The binder covers a face of the target's β-sheet and the loops around it, a surface with an exposed tryptophan, several prolines, small polar side chains and a cluster of arginines. The target is a ferroxidase from Tremellomycetes, possibly a single domain of it, and the binder is a 116-residue nanobody (VHH).

Target sequence: MTTEEYERVSERDMDTLHENLEILCEDFGQGDWEVEYSSGVMNLTIPSHGTYVINKQPPNQQIWISSPVSGPSRFDYVGSEEEGRWVHHRRPEVKLGELLDSEMREILSSEGVDGKEWAGTGLR

Starting nanobody: QVQLQESGGGLVQAGGSLRLSCVASGRLDDNYAMVWFRQAPGKERKFVAAILGSIINYAESVKGRFTISRDNAKNTVHLQMNSLKPEDTAVYYCHSEHLLGDLEYWGKGTQVTVSS

Structure prediction before any mutation:
Amino acid sequence: MTTEEYERVSERDMDTLHENLEILCEDFGQGDWEVEYSSGVMNLTIPSHGTYVINKQPPNQQIWISSPVSGPSRFDYVGSEEEGRWVHHRRPEVKLGELLDSEMREILSSEGVDGKEWAGTGLR
Amino acid sequence: QVQLQESGGGLVQAGGSLRLSCVASGRLDDNYAMVWFRQAPGKERKFVAAILGSIINYAESVKGRFTISRDNAKNTVHLQMNSLKPEDTAVYYCHSEHLLGDLEYWGKGTQVTVSS
Repeated sequence: MTTEEYERVSERDMDTLHENLEILCEDFGQGDWEVEYSSGVMNLTIPSHGTYVINKQPPNQQIWISSPVSGPSRFDYVGSEEEGRWVHHRRPEVKLGELLDSEMREILSSEGVDGKEWAGTGLR
Repeated sequence: QVQLQESGGGLVQAGGSLRLSCVASGRLDDNYAMVWFRQAPGKERKFVAAILGSIINYAESVKGRFTISRDNAKNTVHLQMNSLKPEDTAVYYCHSEHLLGDLEYWGKGTQVTVSS
């Protein structure tokens, strides 16, 4: 994929993620969850569980995460700009959106909150 | 090419402490994430702790009991394990991965056994 294609898809999807994690924090997050996105680096702070770090990685055309649930992982964009997905670089059955949705709902459940009402990250 | 070697495992009673070390044969700069995983018999390998520059994360099950630290001058990562429980029994693996490339390394593991 070209550098221009990577920048478009990565920024689109990071913006989508940021928007939906803001909703997570505001509507479900117990008042002390925070998300910040600046200069390609996203931090989601969940005091009871730790901090997610989610970064753009332009040299590899990847999104990198550090999860307090599953640890660090890198994701490749696979498919067309409109229909592609971020796929785990080693485990092709694992997608970034599904992983984060699953982990966030697990965390919400551990806090006594029904995560089904959160629409998810919005990532495919 | 880098090799990782874990040490410090062993048998300890519940409530005890162990300090694991992971020594790299080559210099690993701050572009390498350094991670501890563990694998109990018959189970999948699970995340324990990671250090990435100034960012440190722990699995919920070890938060408050385990501390990860990194000594770049000695190419060493440590895992201080306090208040050990029988469920901490596992082979502990050191892992490193370059954030900007395809290079990754795994150690051979060190056994930790916590008796009740």

Every structure here is predicted, and every binding outcome is computed from those structures rather than measured. Residues are numbered sequentially along each chain, not by an antibody scheme. Each step mutates the reference, the best nanobody so far, and its mutations carry forward only if it outperforms that design.

Step 1 combines A50K in CDR2 with L99M in CDR3. Ala50 only grazes target Pro72, while Leu99 rests on target Trp64 and makes a backbone hydrogen bond to target Asn60. The pair is predicted to diminish binding. No reliable pose emerges, so contacts cannot explain the loss.

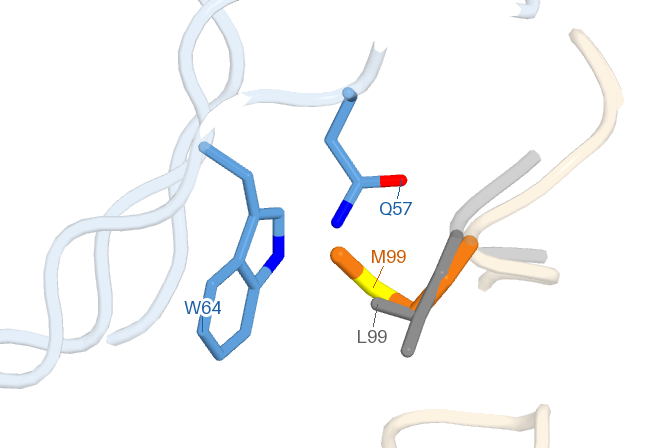
L99M overlaid on the reference pose near target Gln57 and Trp64, with the old side chain gray, the new one orange and target residues blue. Here and below, any dashes link polar atoms that lie close in one sampled model; the discussion ignores those that don't recur across predictions.

Step 2 makes L99P alone, replacing the same leucine on target Trp64. Predicted affinity is far higher, and this becomes the reference. Pro99 still lies against the tryptophan, but its backbone bond moves from target Asn60 to Gln57. Binder Glu97 gains a hydrogen bond to target Trp64, binder Asn57 loses one to target Ser66, and framework contacts shift. Proline may hold CDR3 in a shape that fits the sheet better.

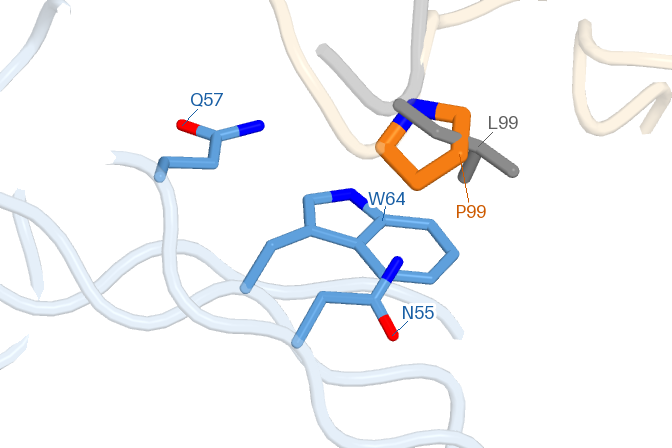
L99P near target Asn55, Gln57 and Trp64, with the old binder overlaid on the new pose.

Step 3 introduces A33I in CDR1 with P99Y and L103K in CDR3. Ala33 and Pro99 both touch target Trp64, and Leu103 hardly reaches target Arg74. The variant outperforms the reference in silico, so all three are kept. Ile33 and Tyr99 stay on the tryptophan, Tyr99 adds a backbone bond to target Asn55, and Lys103 remains peripheral. Binder Glu104 also gains a hydrogen bond to target His89. Fuller coverage of the indole ring may help, though no single mutation can be credited.

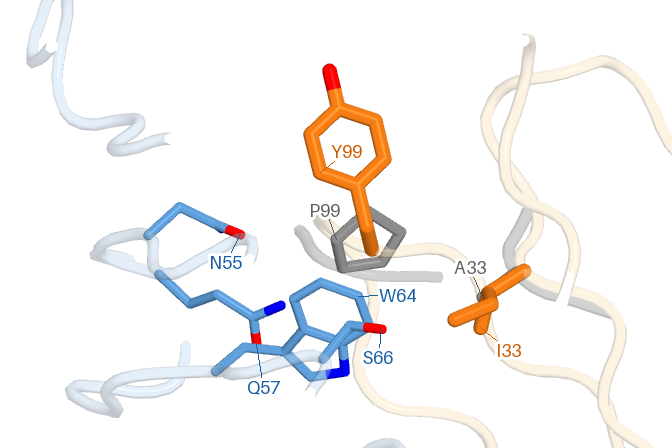
P99Y and A33I with target Asn55, Gln57, Trp64 and Ser66.

Step 4 makes L52V in CDR2 with G101Y and E104W in CDR3. Leu52 touches target Trp64, the Gly101 backbone bonds to target Asn60 and Arg74, and Glu104 pairs with target Arg74, Arg90 and His89. Predicted affinity is much lower. Val52 keeps its contact, but Tyr101 loses both backbone bonds and Trp104 merely leans on target Arg90. The bond from binder Glu97 to target Trp64 also goes. Losing so many polar interactions probably outweighs the added aromatic surface.

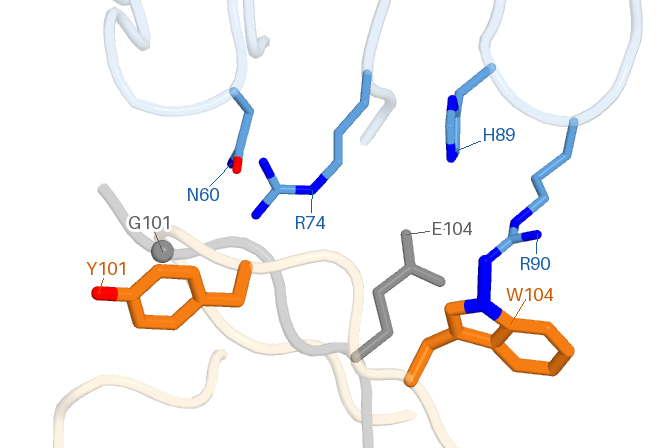
G101Y and E104W with target Asn60, Arg74, His89 and Arg90.

Step 5 is N57K in CDR2, where the asparagine bonds to the backbone of target Thr51 and sits against target Pro68. This is predicted to diminish binding sharply, and the complex has no dependable pose. Lysine is probably too long to reproduce that close backbone bond.

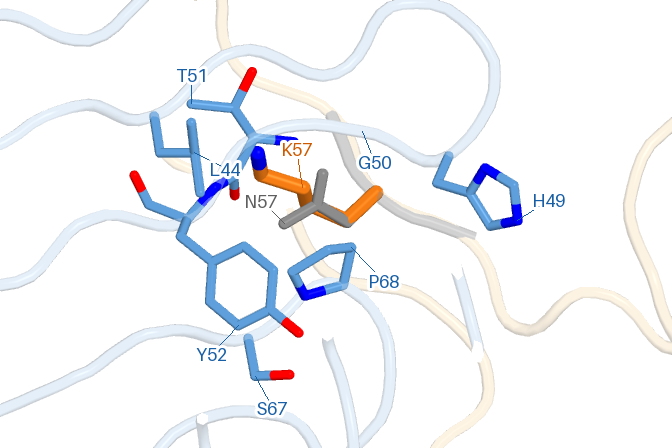
N57K overlaid on the reference pose near target Gly50, Thr51 and Pro68.

Step 6 brings together I33T, V35F and G101R. Ile33 touches target Trp64, its CDR1 neighbor Val35 touches target Pro72, and Gly101 bonds to target Asn60 and Arg74. The variant underperforms badly in silico. Without a trustworthy pose, crowding by the two larger side chains is only a guess.

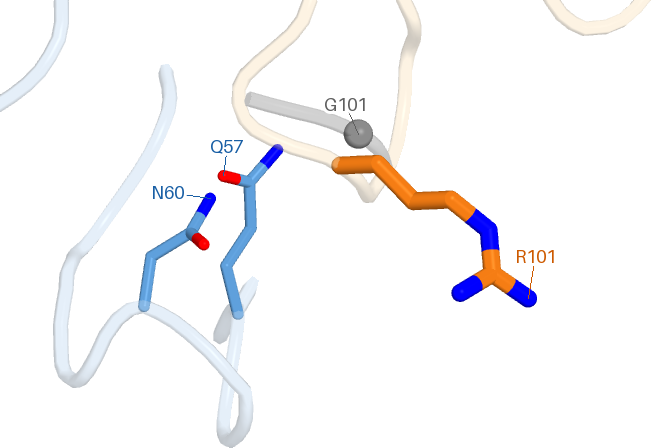
G101R overlaid on the reference pose near target Gln57 and Asn60.

Step 7 tests L100Y, at a CDR3 leucine that only brushes target Asn55 and Gln57. Predicted affinity is lower. Tyr100 packs against target Gln57 and adds a backbone bond to target Asn60, while binder Glu104 loses target His89. These changes do not clearly explain the drop, and show that added contacts need not improve a prediction.

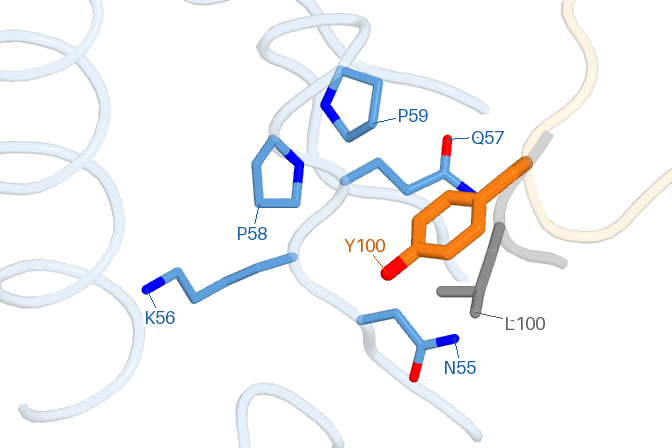
L100Y with target Asn55, Gln57 and Pro59.

Step 8 pairs I55F with G101L. Ile55 in CDR2 rests on target Thr51, and Gly101 bonds to target Asn60 and Arg74. Together they are predicted to diminish binding greatly. Phe55 extends its packing to target Val53, but Leu101 loses the bond to target Asn60 and binder Glu104 again loses target His89. The loop may need glycine's flexibility, though the two mutations are not separated.

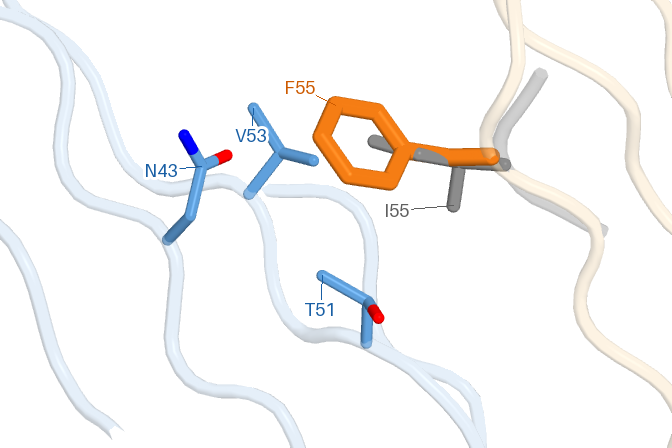
I55F with target Asn43, Thr51 and Val53.

Step 9 makes V35Y, at the valine lying against target Pro72. Predicted affinity is far lower, and no convincing pose is found. The space opposite the proline is probably too tight for an aromatic ring, which would also fit step 6.

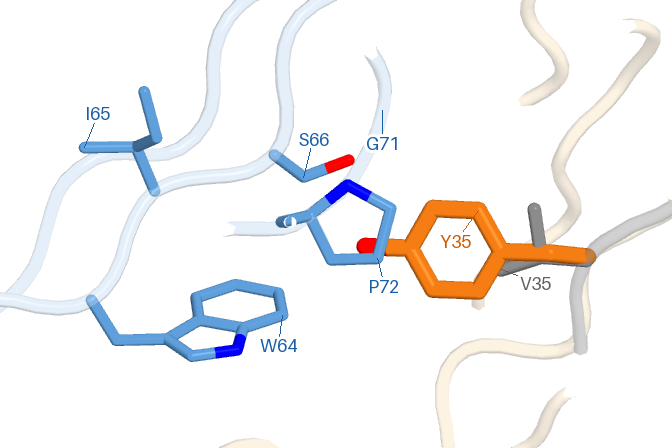
V35Y overlaid on the reference pose near target Trp64, Ser66 and Pro72.

Step 10 combines I33F, I55T and L100F. The isoleucines touch target Trp64 and Thr51 respectively, and Leu100 skims target Asn55 and Gln57. In silico, the variant underperforms by a wide margin. Phe33 spans target Trp64 and Pro72 and Phe100 reaches target Pro59, but Thr55 makes almost no contact. Binder Glu97 gains a salt bridge to target Arg90 while losing target Trp64 and Pro72, suggesting that the new ring at 33 may displace it.

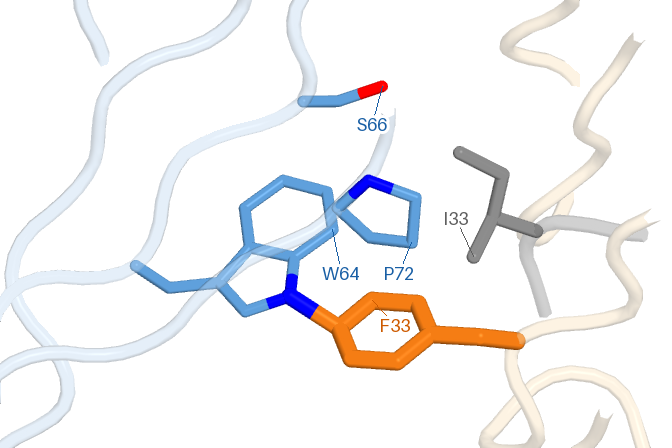
I33F with target Trp64, Ser66 and Pro72.

Step 11 is E97Y in CDR3. The glutamate hydrogen bonds to target Trp64, lies against target Pro72 and forms a salt bridge with target Arg74. The mutation is predicted to diminish binding severely, leaving no reliable pose. Tyrosine removes the negative charge and adds bulk, and either could be responsible.

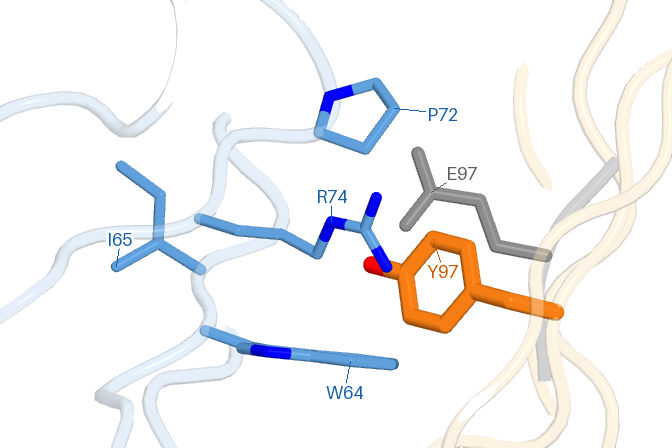
E97Y with target Trp64, Pro72 and Arg74.

Step 12, I33V, takes one carbon from the isoleucine on target Trp64. Predicted affinity is much lower. Val33 touches target Pro72 instead, and the hydrogen bonds from binder Glu97 to target Trp64 and binder Glu104 to target His89 disappear. Size alone is no explanation, since the original alanine reached the tryptophan. As in step 10, the residue at 33 may influence how Glu97 sits.

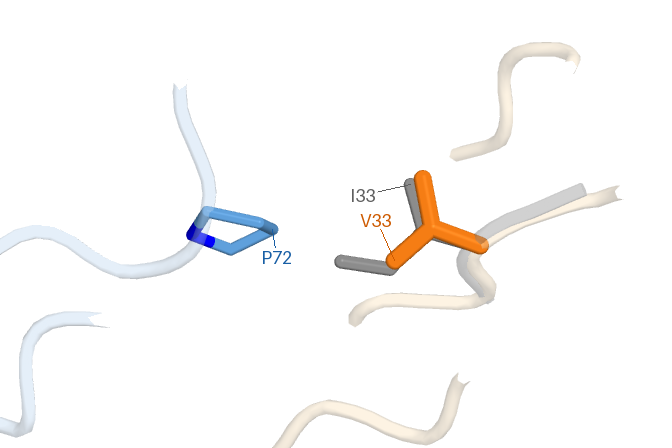
I33V near target Pro72, with the old binder overlaid on the new pose.

Step 13 introduces Y99E and D102P in CDR3. Tyr99 rests on target Trp64 with backbone bonds to target Asn55 and Gln57, while Asp102 scarcely meets target Asn60 and Arg74. The pair is predicted to boost binding and enters the reference. Glu99 keeps the tyrosine's contacts and adds a side-chain hydrogen bond to target Asn55. Pro102 settles against target Asn60, although binder Glu104 loses target His89. The new contacts, a stiffer loop or both could account for the gain.

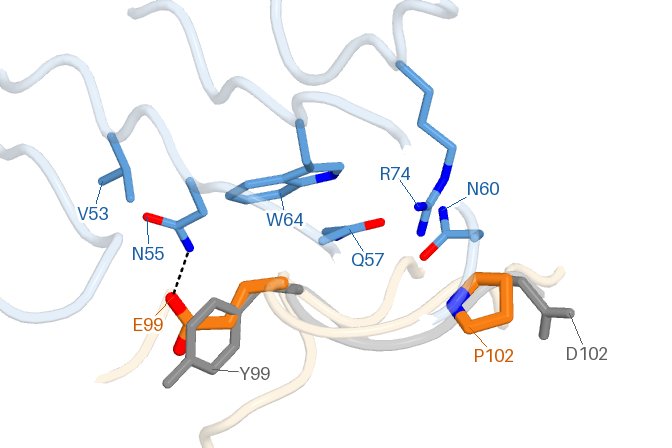
Y99E and D102P with target Asn55, Gln57, Asn60, Trp64 and Arg74.

Step 14 makes Y58W and E104S. Tyr58 in CDR2 just grazes target Pro68, and Glu104 forms a salt bridge with target Arg90. The variant underperforms the reference in silico. Trp58 stays marginal and Ser104 has no stable contact. The lost charge pair is one possible cause, but the larger ring at 58 could have its own cost.

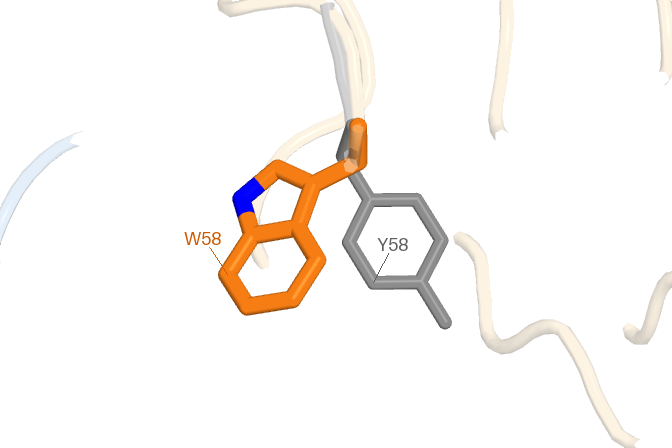
Y58W, with no target residue close enough to be drawn.

Step 15 tests E97A, at the glutamate that engages target Trp64, Pro72 and Arg74. Predicted affinity is far lower. Ala97 hardly reaches the tryptophan or the arginine. With both a small and a large replacement faring poorly, the carboxylate's interactions are likely what matters.

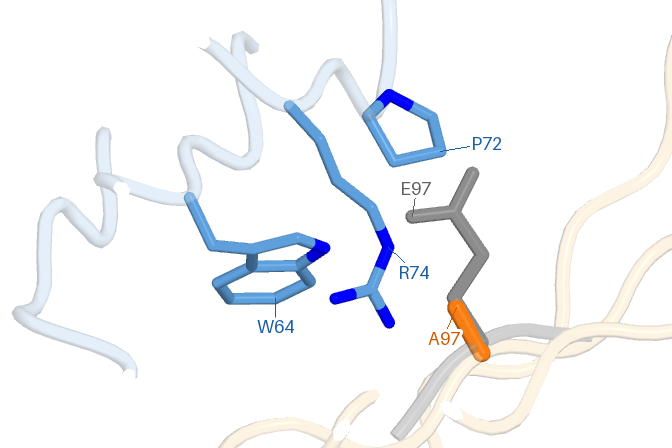
E97A with target Trp64, Pro72 and Arg74.

Step 16, V35I, adds one carbon to the valine facing target Pro72. It is predicted to diminish binding steeply, and no dependable pose results. Taken with the aromatic replacements, this suggests there is no spare room here.

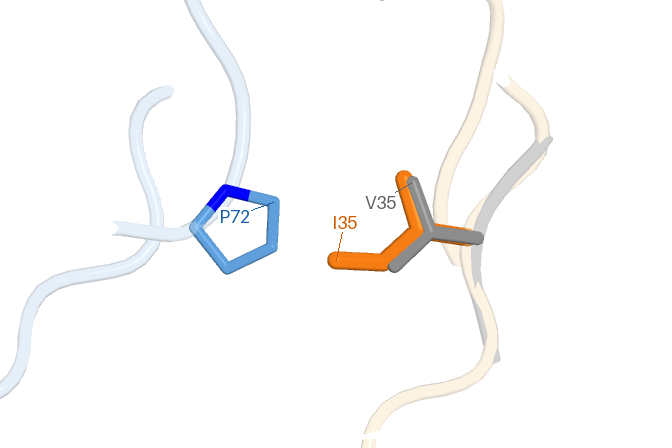
V35I overlaid on the reference pose near target Pro72.

Step 17 changes CDR2 with L52P, N57D and Y58N. Leu52 touches target Trp64, Asn57 engages target Thr51 and Pro68, and Tyr58 lies at the edge of that proline. The variant heavily underperforms in silico and cannot be placed with confidence. Proline may distort the binder's strand, and aspartate lacks asparagine's hydrogen bond donor, but neither effect is isolated.

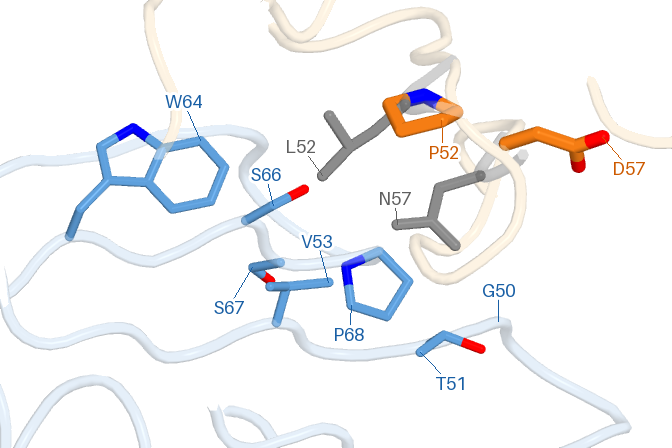
N57D and L52P overlaid on the reference pose near target Thr51, Trp64 and Pro68.

Step 18 pairs I55R with E99L. Ile55 sits on target Thr51, and Glu99 engages target Asn55, Gln57 and Trp64. Predicted affinity is much lower, with no reliable pose. Leucine at 99 was compatible with a pose in the starting design, so the long, charged arginine is a suspect, though losing the glutamate may also contribute.

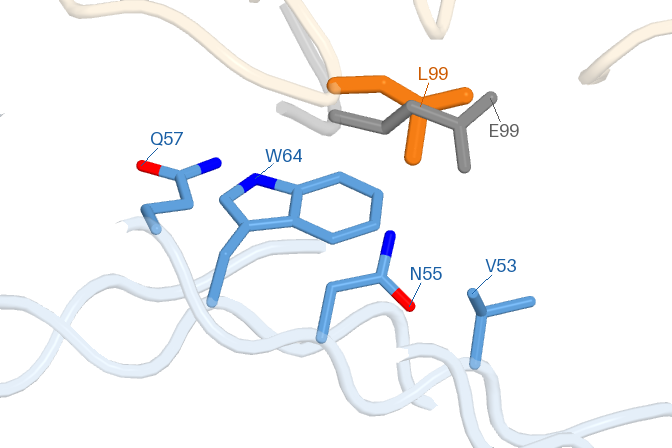
E99L overlaid on the reference pose near target Asn55, Gln57 and Trp64.

Step 19 is E104Y, at the glutamate paired with target Arg90. Predicted affinity is essentially unchanged, and the reference stays. Tyr104 makes no lasting contact, so this salt bridge appears dispensable, and its loss alone is unlikely to explain step 14.

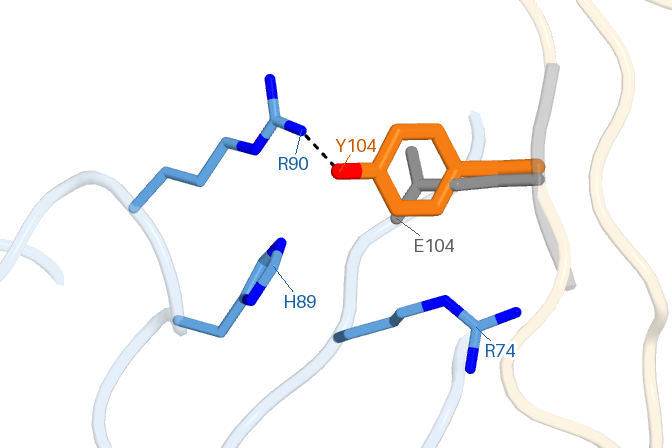
E104Y with target Arg74, His89 and Arg90.

The best design is the reference from step 13, which differs from the start by A33I, L99E, D102P and L103K. Its predicted affinity is far higher than the starting nanobody's, and its interface is modelled with confidence.

Best design: QVQLQESGGGLVQAGGSLRLSCVASGRLDDNYIMVWFRQAPGKERKFVAAILGSIINYAESVKGRFTISRDNAKNTVHLQMNSLKPEDTAVYYCHSEHELGPKEYWGKGTQVTVSS

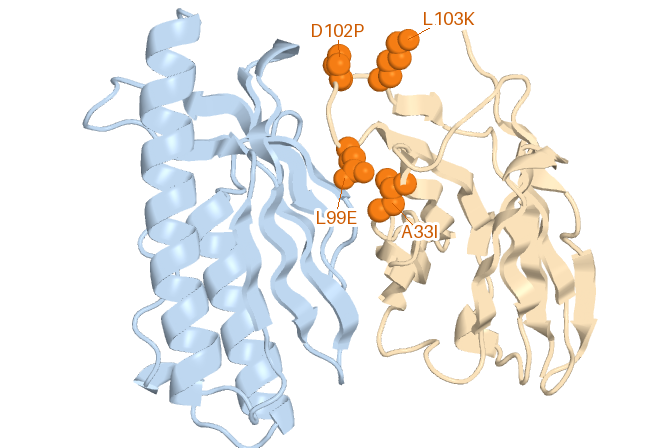
The whole final complex, with the target pale blue, the binder pale orange and side chains that differ from the start as orange spheres.

The predictions favor a binder that fits closely around target Trp64 and Pro72. Binder Ile33 and Leu52 cover the tryptophan, Val35 and framework Phe37 meet the proline, and framework Phe47 lies on the target loop at Pro68, Ser70 and Gly71. Within this nonpolar patch, binder position 97 calls for glutamate, which links target Trp64 and Arg74. In CDR2, the favored residues are Asn57, bonded to the backbone of target Thr51, and Ile55, although the latter is only ever changed alongside other positions.

In CDR3, the predictions favor backbone hydrogen bonds from binder His98, Glu99 and Gly101 to target Asn55, Gln57 and Arg74, with binder Pro102 against target Asn60. Position 99 accepts side chains as different as proline, tyrosine and glutamate, all of which keep contact with target Trp64 and Gln57, and position 104 tolerates tyrosine. The changes to avoid are enlarging binder Val35, shortening Ile33 to valine, replacing Glu97, and putting lysine at 57 or tyrosine at 100. Every variant with a bulky residue in place of Gly101 also underperforms in silico, though each carries other mutations too.